Researcher: The target is a cytoplasmic protein from unclassified Gammaproteobacteria, possibly a single domain of it, with this sequence: MTEKELPEINMEEDNLYEQTTYTDRKMGSILKLIPINKDGSRDDSRKIIFIGQTQLLTPAGALPINFQMPENSLESSVDQFGEYASKALEEAMKKLEDMRKESESSIIVPNAGDGQPRN

The starting minibinder is: SDEIYDKLEQLVGGARMVAKIMDGEDAERLLRIADEVEEALESGEDDEEYLRRLAEKASELQLEALMRKAQ

Predicted structure:
Amino acid sequence: MTEKELPEINMEEDNLYEQTTYTDRKMGSILKLIPINKDGSRDDSRKIIFIGQTQLLTPAGALPINFQMPENSLESSVDQFGEYASKALEEAMKKLEDMRKESESSIIVPNAGDGQPRN
Amino acid sequence: SDEIYDKLEQLVGGARMVAKIMDGEDAERLLRIADEVEEALESGEDDEEYLRRLAEKASELQLEALMRKAQ
Repeated sequence: MTEKELPEINMEEDNLYEQTTYTDRKMGSILKLIPINKDGSRDDSRKIIFIGQTQLLTPAGALPINFQMPENSLESSVDQFGEYASKALEEAMKKLEDMRKESESSIIVPNAGDGQPRN
Repeated sequence: SDEIYDKLEQLVGGARMVAKIMDGEDAERLLRIADEVEEALESGEDDEEYLRRLAEKASELQLEALMRKAQ
């Protein structure tokens, strides 16, 4: 009777970037994302983004670490790469700790007896 | 092979990066294993079984330190 439309995969044209990858072929890469319009011209209303990528080799496999750097040049991104990578790792460790604590929280199922304070 | 040397170079960088967010004995162990791996690389060590054991030790020390920090 009725046919459902299949989902489509469309690019978000107002989120388009020209991407260049810079790598040292060993420790990691920096992605430079220059915002562009659909016709390929630069979109000056959006800022250039630098994303660092590296990985840790663990017994369970490679752990990817990705982090946006608020730098405005490739040179400063290279200079600050290690510091942002360490910050990203520390934030990931805090997130894992928070998730573990939530799963270990026994549980409070009901709030029926806690009543709001009165008077 | 060149693959194990590339892996060991990454492990030196990883151990030093993890050591930056550790303190005490974990930071010291990570810096020592990074130095041991770096010495093997600089000396041209070519015993592949030894190099693989060294890589395993470095990666295990990194994981153990991360697990202790998450407690």

Modeller: Every structure and outcome here is computed by a structural model, so the effects are plausible but have not been measured.

Researcher: The first round makes Gln10Asn, Glu60Ala and Leu66Phe in the binder. How does it compare with the start, our initial reference?

Modeller: It is far inferior by the score. In the reference, Gln10 on helix 1 hydrogen-bonds to target Gln55 and rests against Leu57. On helix 3, Leu66 meets target Leu89 and Met93, while Glu60 grazes Pro59. Asparagine may be too short or phenylalanine too bulky, but the model cannot place this variant reliably.

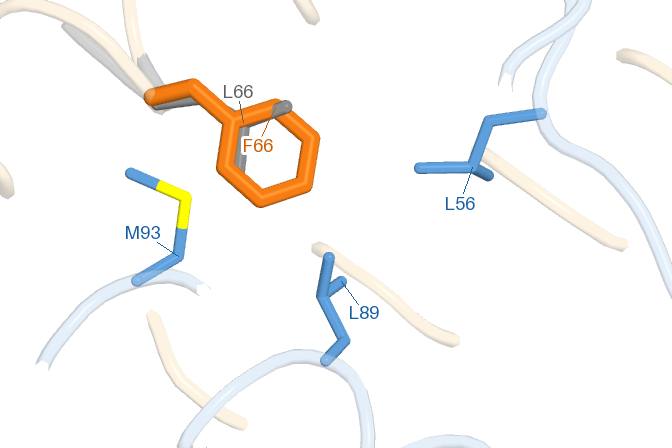
Leu66Phe overlaid on the reference pose near target Leu56, Leu89 and Met93, with the old side chain gray, the new one orange and the target blue. These views use one predicted model apiece and draw its polar contacts as dashes; the text goes by what most predictions agree on, which may be fewer bonds.

Researcher: What about Lys7Ile with Leu66Asn?

Modeller: Predicted affinity is much lower, and the binding position is uncertain. Lys7 on helix 1 originally lies against target Leu57. A polar asparagine would seem a poor partner for the target's greasy Leu89 and Met93, though its effect cannot be separated from the isoleucine's.

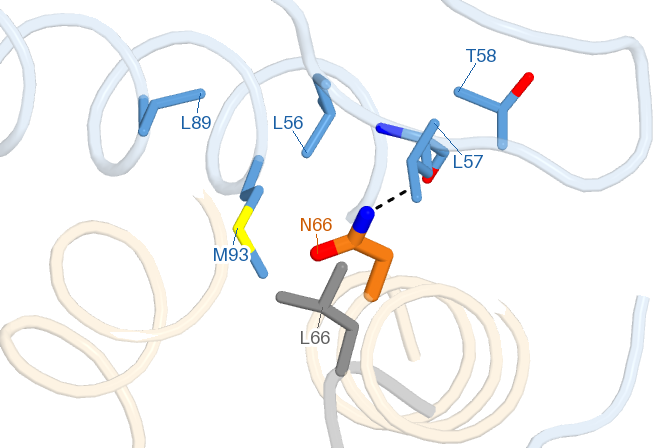
Leu66Asn with target Leu56, Leu57, Thr58, Leu89 and Met93.

Researcher: And Leu11Lys, Gly14Gln and Leu66Ile?

Modeller: They come out far behind in the prediction, with no dependable arrangement. Binder Leu11 covers target Leu57, and Gly14 just brushes Leu56. Charged and polar side chains could disrupt this nonpolar patch, and isoleucine's branching may fit differently from leucine at 66.

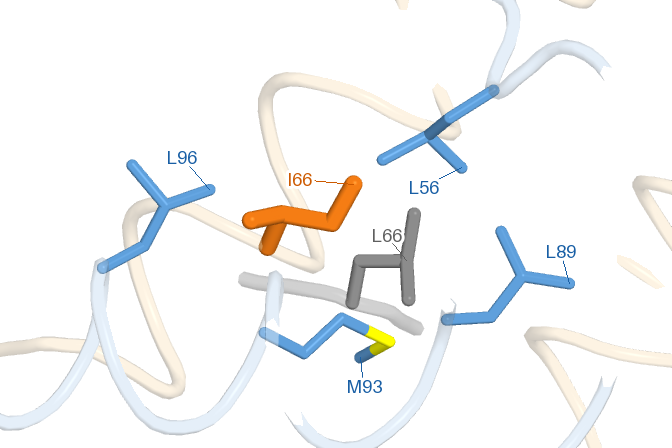
Leu66Ile with target Leu56, Leu89, Met93 and Leu96.

Researcher: How do Gln10Arg, Ser59Asn and Gln62Glu fare?

Modeller: The set is predicted to be very harmful, and its new contacts are unresolved. Besides changing Gln55's partner at 10, it enlarges binder Ser59, which nestles against Thr58 and Pro59 in a target loop. It also puts a charge at 62, on helix 3 beside target Leu56 and Leu57. Crowding or an ill-placed charge could be responsible.

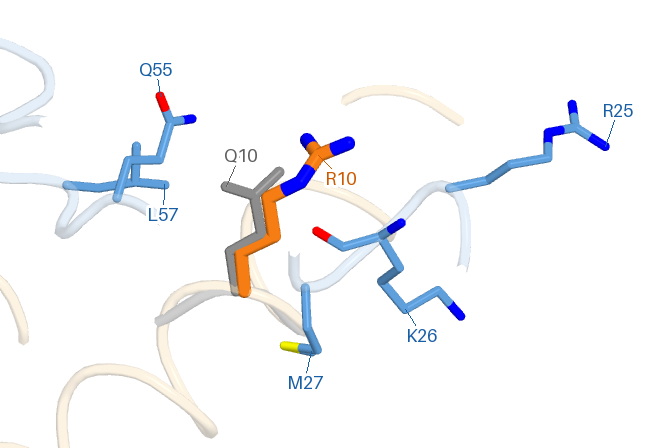
Gln10Arg overlaid on the reference pose near target Arg25, Lys26, Met27, Gln55 and Leu57.

Researcher: What happens with Glu9Asp, Leu11Phe and Leu66Arg?

Modeller: By the score, this variant is greatly inferior, and no convincing complex emerges. Binder Glu9 forms a salt bridge with target Lys26, which the shorter aspartate might not reach. Phenylalanine adds bulk beside Leu57, and arginine brings charge to Leu89 and Met93. The start remains the reference.

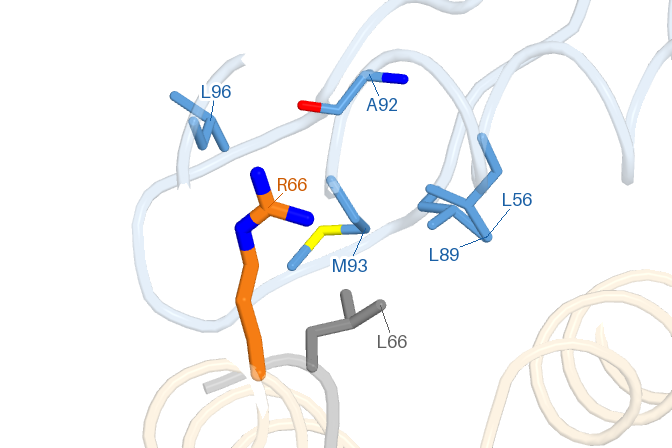
Leu66Arg overlaid on the reference pose near target Leu56, Leu89, Ala92, Met93 and Leu96.

Researcher: What do Met17Leu and Lys20Arg do?

Modeller: The pair is predicted to be beneficial and becomes the reference. Both sit on helix 1, facing the target's helix. Leu17 keeps methionine's contacts with Ala85 and Ser86 but touches Met27 instead of Leu56. Arg20 trades lysine's salt bridge to Glu83 for contact with Gly82 and a hydrogen bond to Ser86. Binder Gln10 also settles against Gln55. Leucine's lower flexibility and arginine's broad hydrogen-bonding tip could both contribute.

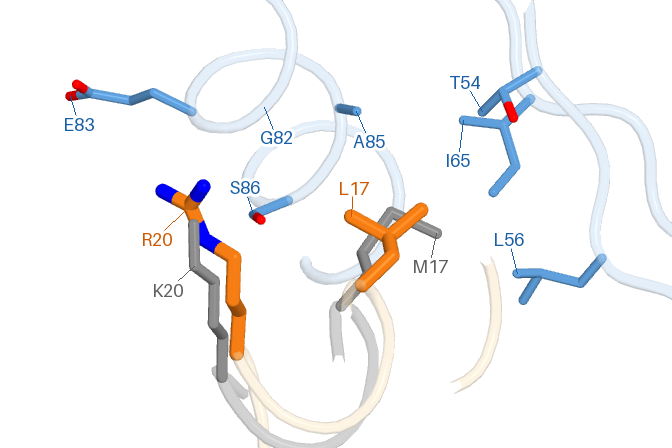
Met17Leu and Lys20Arg with target Thr54, Leu56, Ile65, Gly82, Glu83, Ala85 and Ser86.

Researcher: From there, what about Lys7Phe and Gln62Phe?

Modeller: Predicted affinity is far lower, with no trustworthy placement. Both original residues border the target's strand, Lys7 against Leu57 and Gln62 lightly touching Leu56 and Leu57. That surface is hydrophobic, but it may lack room for these rigid rings.

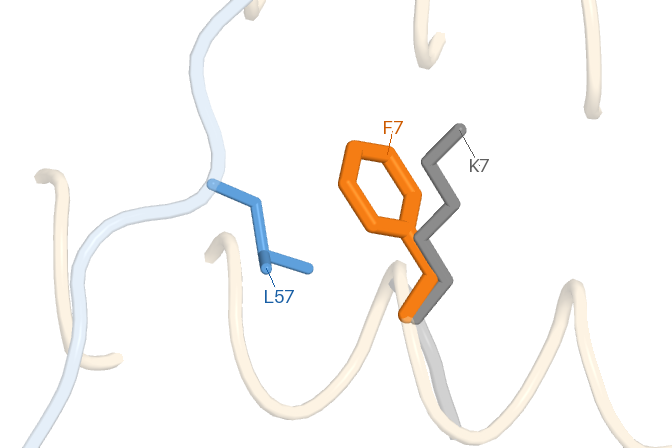
Lys7Phe overlaid on the reference pose near target Leu57.

Researcher: And Lys7Gly with Gln10His?

Modeller: That is predicted to be strongly deleterious, and the model settles on no clear complex. Glycine removes the side chain lying against target Leu57 and tends to loosen helices. Histidine may not reproduce glutamine's fit against Gln55 and Leu57. Neither is carried forward.

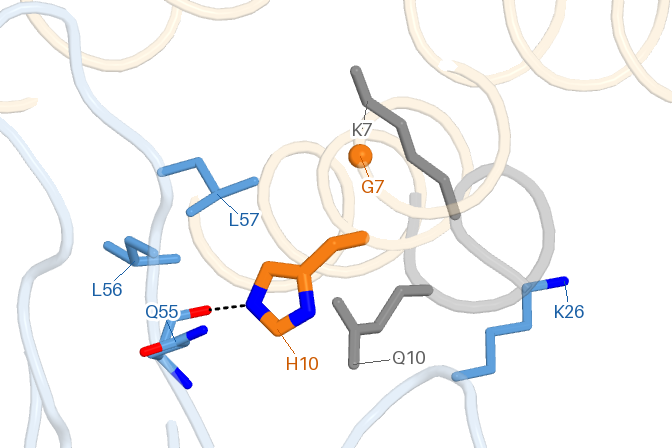
Gln10His and Lys7Gly with target Lys26, Gln55, Leu56 and Leu57.

Researcher: How does the round with Glu9Leu, Gln10Arg and Glu60Gln go?

Modeller: It comes out ahead in the prediction, and all three enter the reference. Glu9 by now only leans on target Lys26, whereas Leu9 reaches Arg25 as well, plausibly using the nonpolar stems of both. Arg10 gives up the hydrogen bond to Gln55 but stays against Leu57. Gln60 skims Pro59 as glutamate did, and binder Leu17 loses Met27. No single replacement can claim the gain, but Arg10, part of an earlier setback, is evidently acceptable in this company.

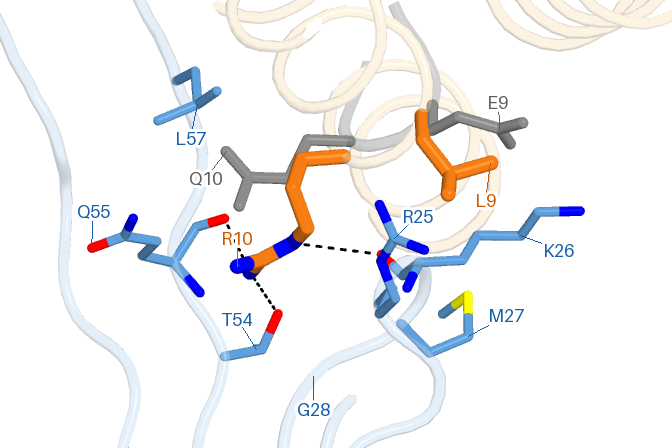
Gln10Arg and Glu9Leu with target Arg25, Lys26, Met27, Gly28, Thr54, Gln55 and Leu57.

Researcher: What about Gln62Ile alone?

Modeller: It is superior by the score and becomes the reference. Like glutamine, isoleucine touches target Leu56 and Leu57 only lightly, and it now brushes Thr58 too. One helical turn away, binder Leu66 gains contact with Leu56. A compact nonpolar side chain probably suits this patch and helps its neighbour settle, so part of the benefit may be indirect.

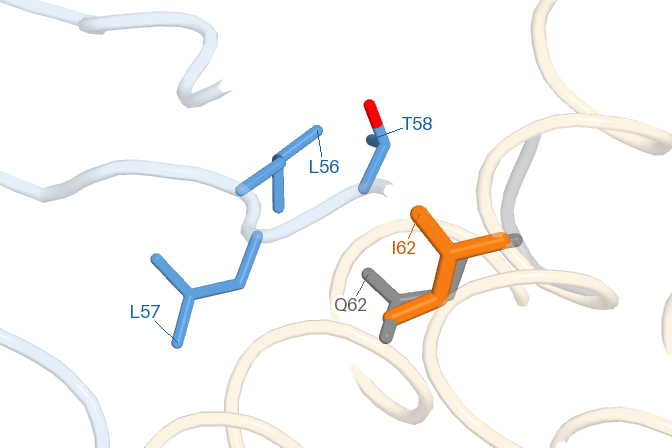
Gln62Ile with target Leu56, Leu57 and Thr58.

Researcher: And Gly13Ala with Leu17Met?

Modeller: Together they are predicted to be very harmful, despite added contacts. Gly13 on helix 1 scarcely meets target Lys26 and Met27, while Ala13 presses on Met27. Met17 keeps Ala85, Ser86 and Leu89 and adds Leu56 and Ile65. Binder Ile62 gains Leu56, and Leu66 gains Leu89. However, binder Asp6 loses its salt bridge to Arg25, and Leu9 and Val12 come away from Lys26. The larger side chains may pry helix 1 off that target loop.

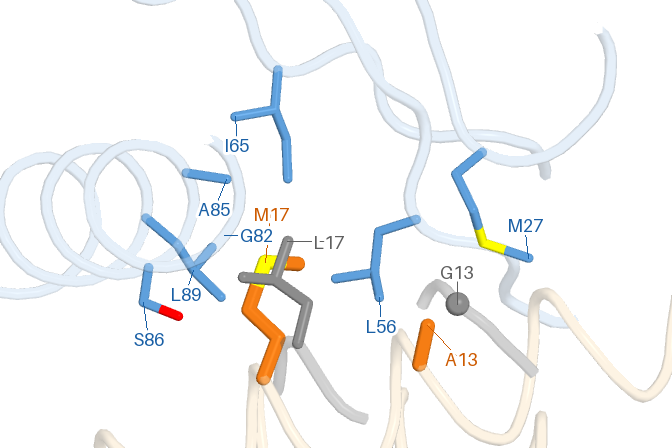
Leu17Met and Gly13Ala with target Met27, Leu56, Ile65, Gly82, Ala85, Ser86 and Leu89.

Researcher: What does Ile21Tyr do?

Modeller: Predicted affinity is lower. Ile21 on helix 1 fits against target Ser86, Leu89 and Glu90. Tyrosine keeps the latter two but reaches Met93 in place of Ser86. Meanwhile binder Arg20 loses its hydrogen bond to Ser86, and Lys69 loses Met93. The ring seems to gain reach at its neighbours' expense, so Ile21 stays.

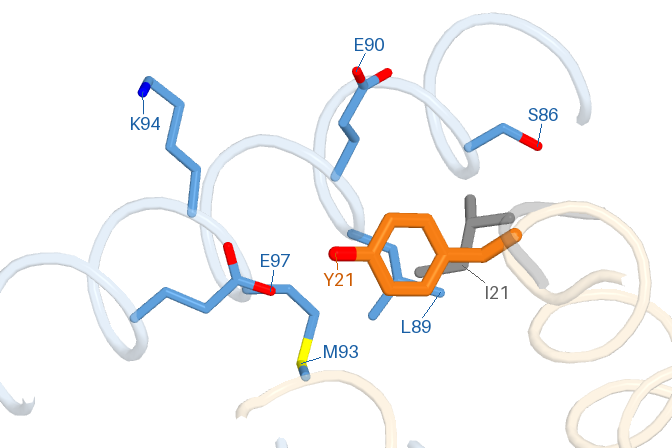
Ile21Tyr with target Ser86, Leu89, Glu90, Met93, Lys94 and Glu97.

Researcher: How about Glu38Trp, Ser59Thr and Leu66Phe?

Modeller: They come out far behind in the prediction, and the docking is unreliable. Tryptophan cannot keep the salt bridge from Glu38, on helix 2, to target Lys26. Threonine adds a branch against Thr58 and Pro59, and phenylalanine enlarges a residue resting on Leu56 and Met93. Any of these could matter.

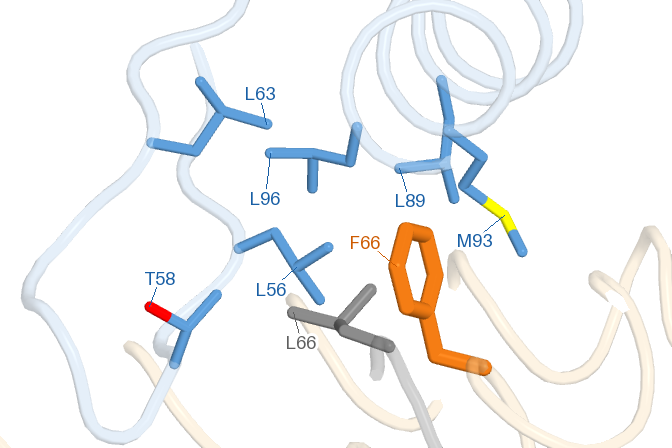
Leu66Phe with target Leu56, Thr58, Leu63, Leu89, Met93 and Leu96.

Researcher: And Glu38Asp by itself?

Modeller: It is predicted to be neutral. Aspartate retains the salt bridge to target Lys26, suggesting that either acid has enough reach. The reference keeps Glu38.

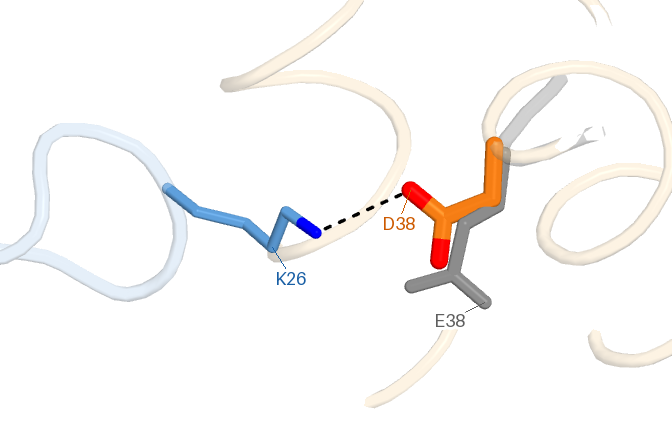
Glu38Asp with target Lys26.

Researcher: What comes of Lys7Leu?

Modeller: It is predicted to be harmless, but brings no clear gain and is not kept. Lys7 now only grazes target Leu57, and leucine does likewise. The lysine's charge appears dispensable in this design.

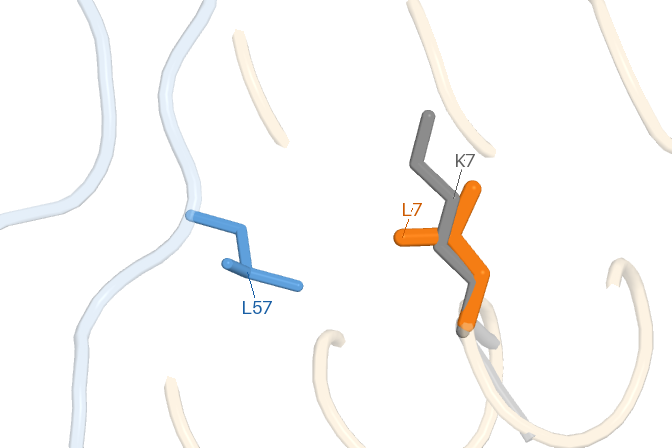
Lys7Leu with target Leu57.

Researcher: What about Leu17His, Arg20Met and Gln60Arg?

Modeller: The combination is far inferior by the score, leaving the binder's position in doubt. Histidine brings a polar ring to where leucine meets target Ala85, Ser86 and Leu89. The reference's Arg20 lies against Gly82, hydrogen-bonds to Ser86 and by now forms a salt bridge with Glu83, and methionine can supply neither polar link. Arginine also adds charge where Gln60 rests on Pro59.

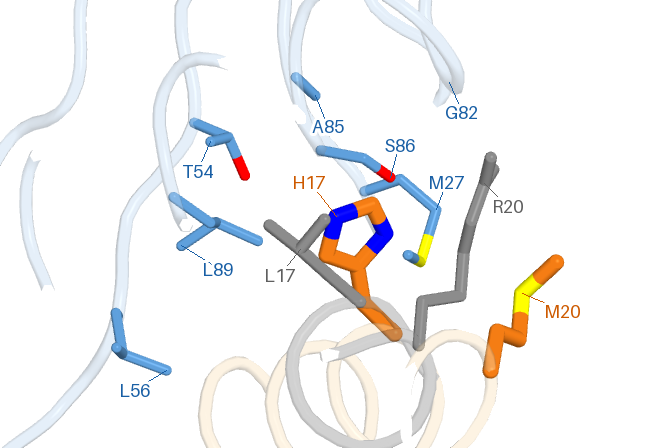
Leu17His and Arg20Met with target Met27, Thr54, Leu56, Gly82, Ala85, Ser86 and Leu89.

Researcher: And Leu17Tyr with Ser59Phe?

Modeller: Predicted affinity is much lower, and no credible binding mode appears. Large rings replace leucine against target Ala85, Ser86 and Leu89, and serine against Thr58 and Pro59. Crowding at either site is a reasonable guess. The reference is unchanged.

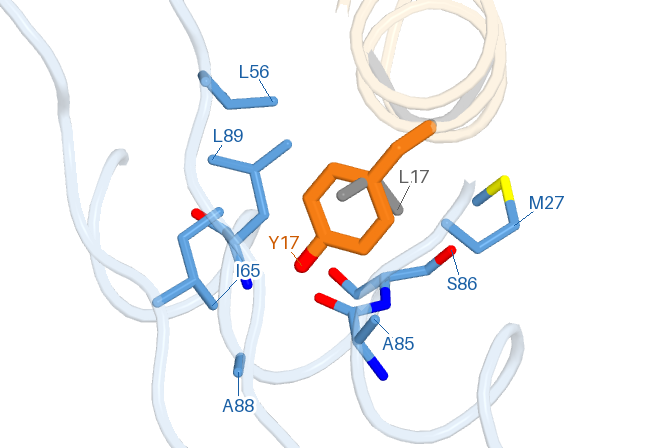
Leu17Tyr overlaid on the reference pose near target Met27, Leu56, Ile65, Ala85, Ser86, Ala88 and Leu89.

Researcher: Which design is best overall?

Modeller: The one carrying Glu9Leu, Gln10Arg, Met17Leu, Lys20Arg, Glu60Gln and Gln62Ile. It is far superior to the start by the score, and its interface is predicted with confidence. Its sequence is: SDEIYDKLLRLVGGARLVARIMDGEDAERLLRIADEVEEALESGEDDEEYLRRLAEKASQLILEALMRKAQ

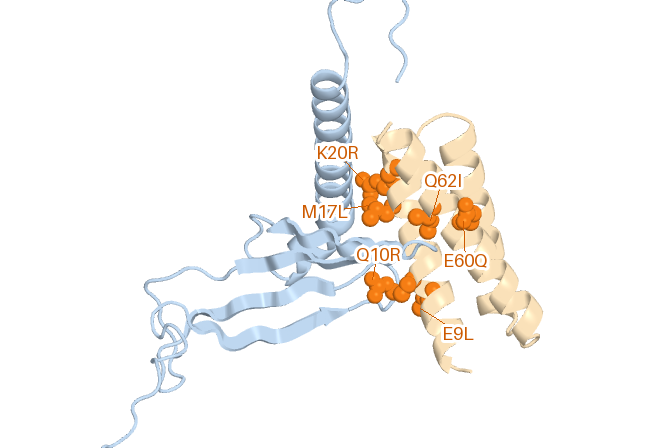
The whole final complex, with the target pale blue, the binder pale orange and side chains that differ from the start as orange spheres.

Researcher: So what does this target want from a binder?

Modeller: The predictions favor medium-sized aliphatic side chains on helices 1 and 3. Binder Leu11, Val18 and Leu66 cover the target's Leu56 and Leu57, with Ile62 alongside, and Leu66 also reaches Met93. Leu17 and Ile21 lie along the target helix from Ala85 to Glu90. Leu63, Gln60 and a small Ser59 meet the loop around Pro59.

Polar links surround that core. Binder Arg20 engages Glu83 and Ser86, and the backbone of Ala70 hydrogen-bonds to Arg100. The target's basic Arg25 and Lys26 are matched by Asp6 and either acid at 38, while Leu9 and Val12 supply nonpolar contact. Position 7 accepts lysine or leucine.

The predictions argue against tyrosine at 21 and, less directly, against rings or polar groups at 11, 17 and 66, or added bulk at 13 and 59. Those latter warnings come from combined replacements, so individual blame is uncertain. Above all, they disfavor gaining contacts in one place while losing hold of the target's Arg25 and Lys26 loop or its Ser86.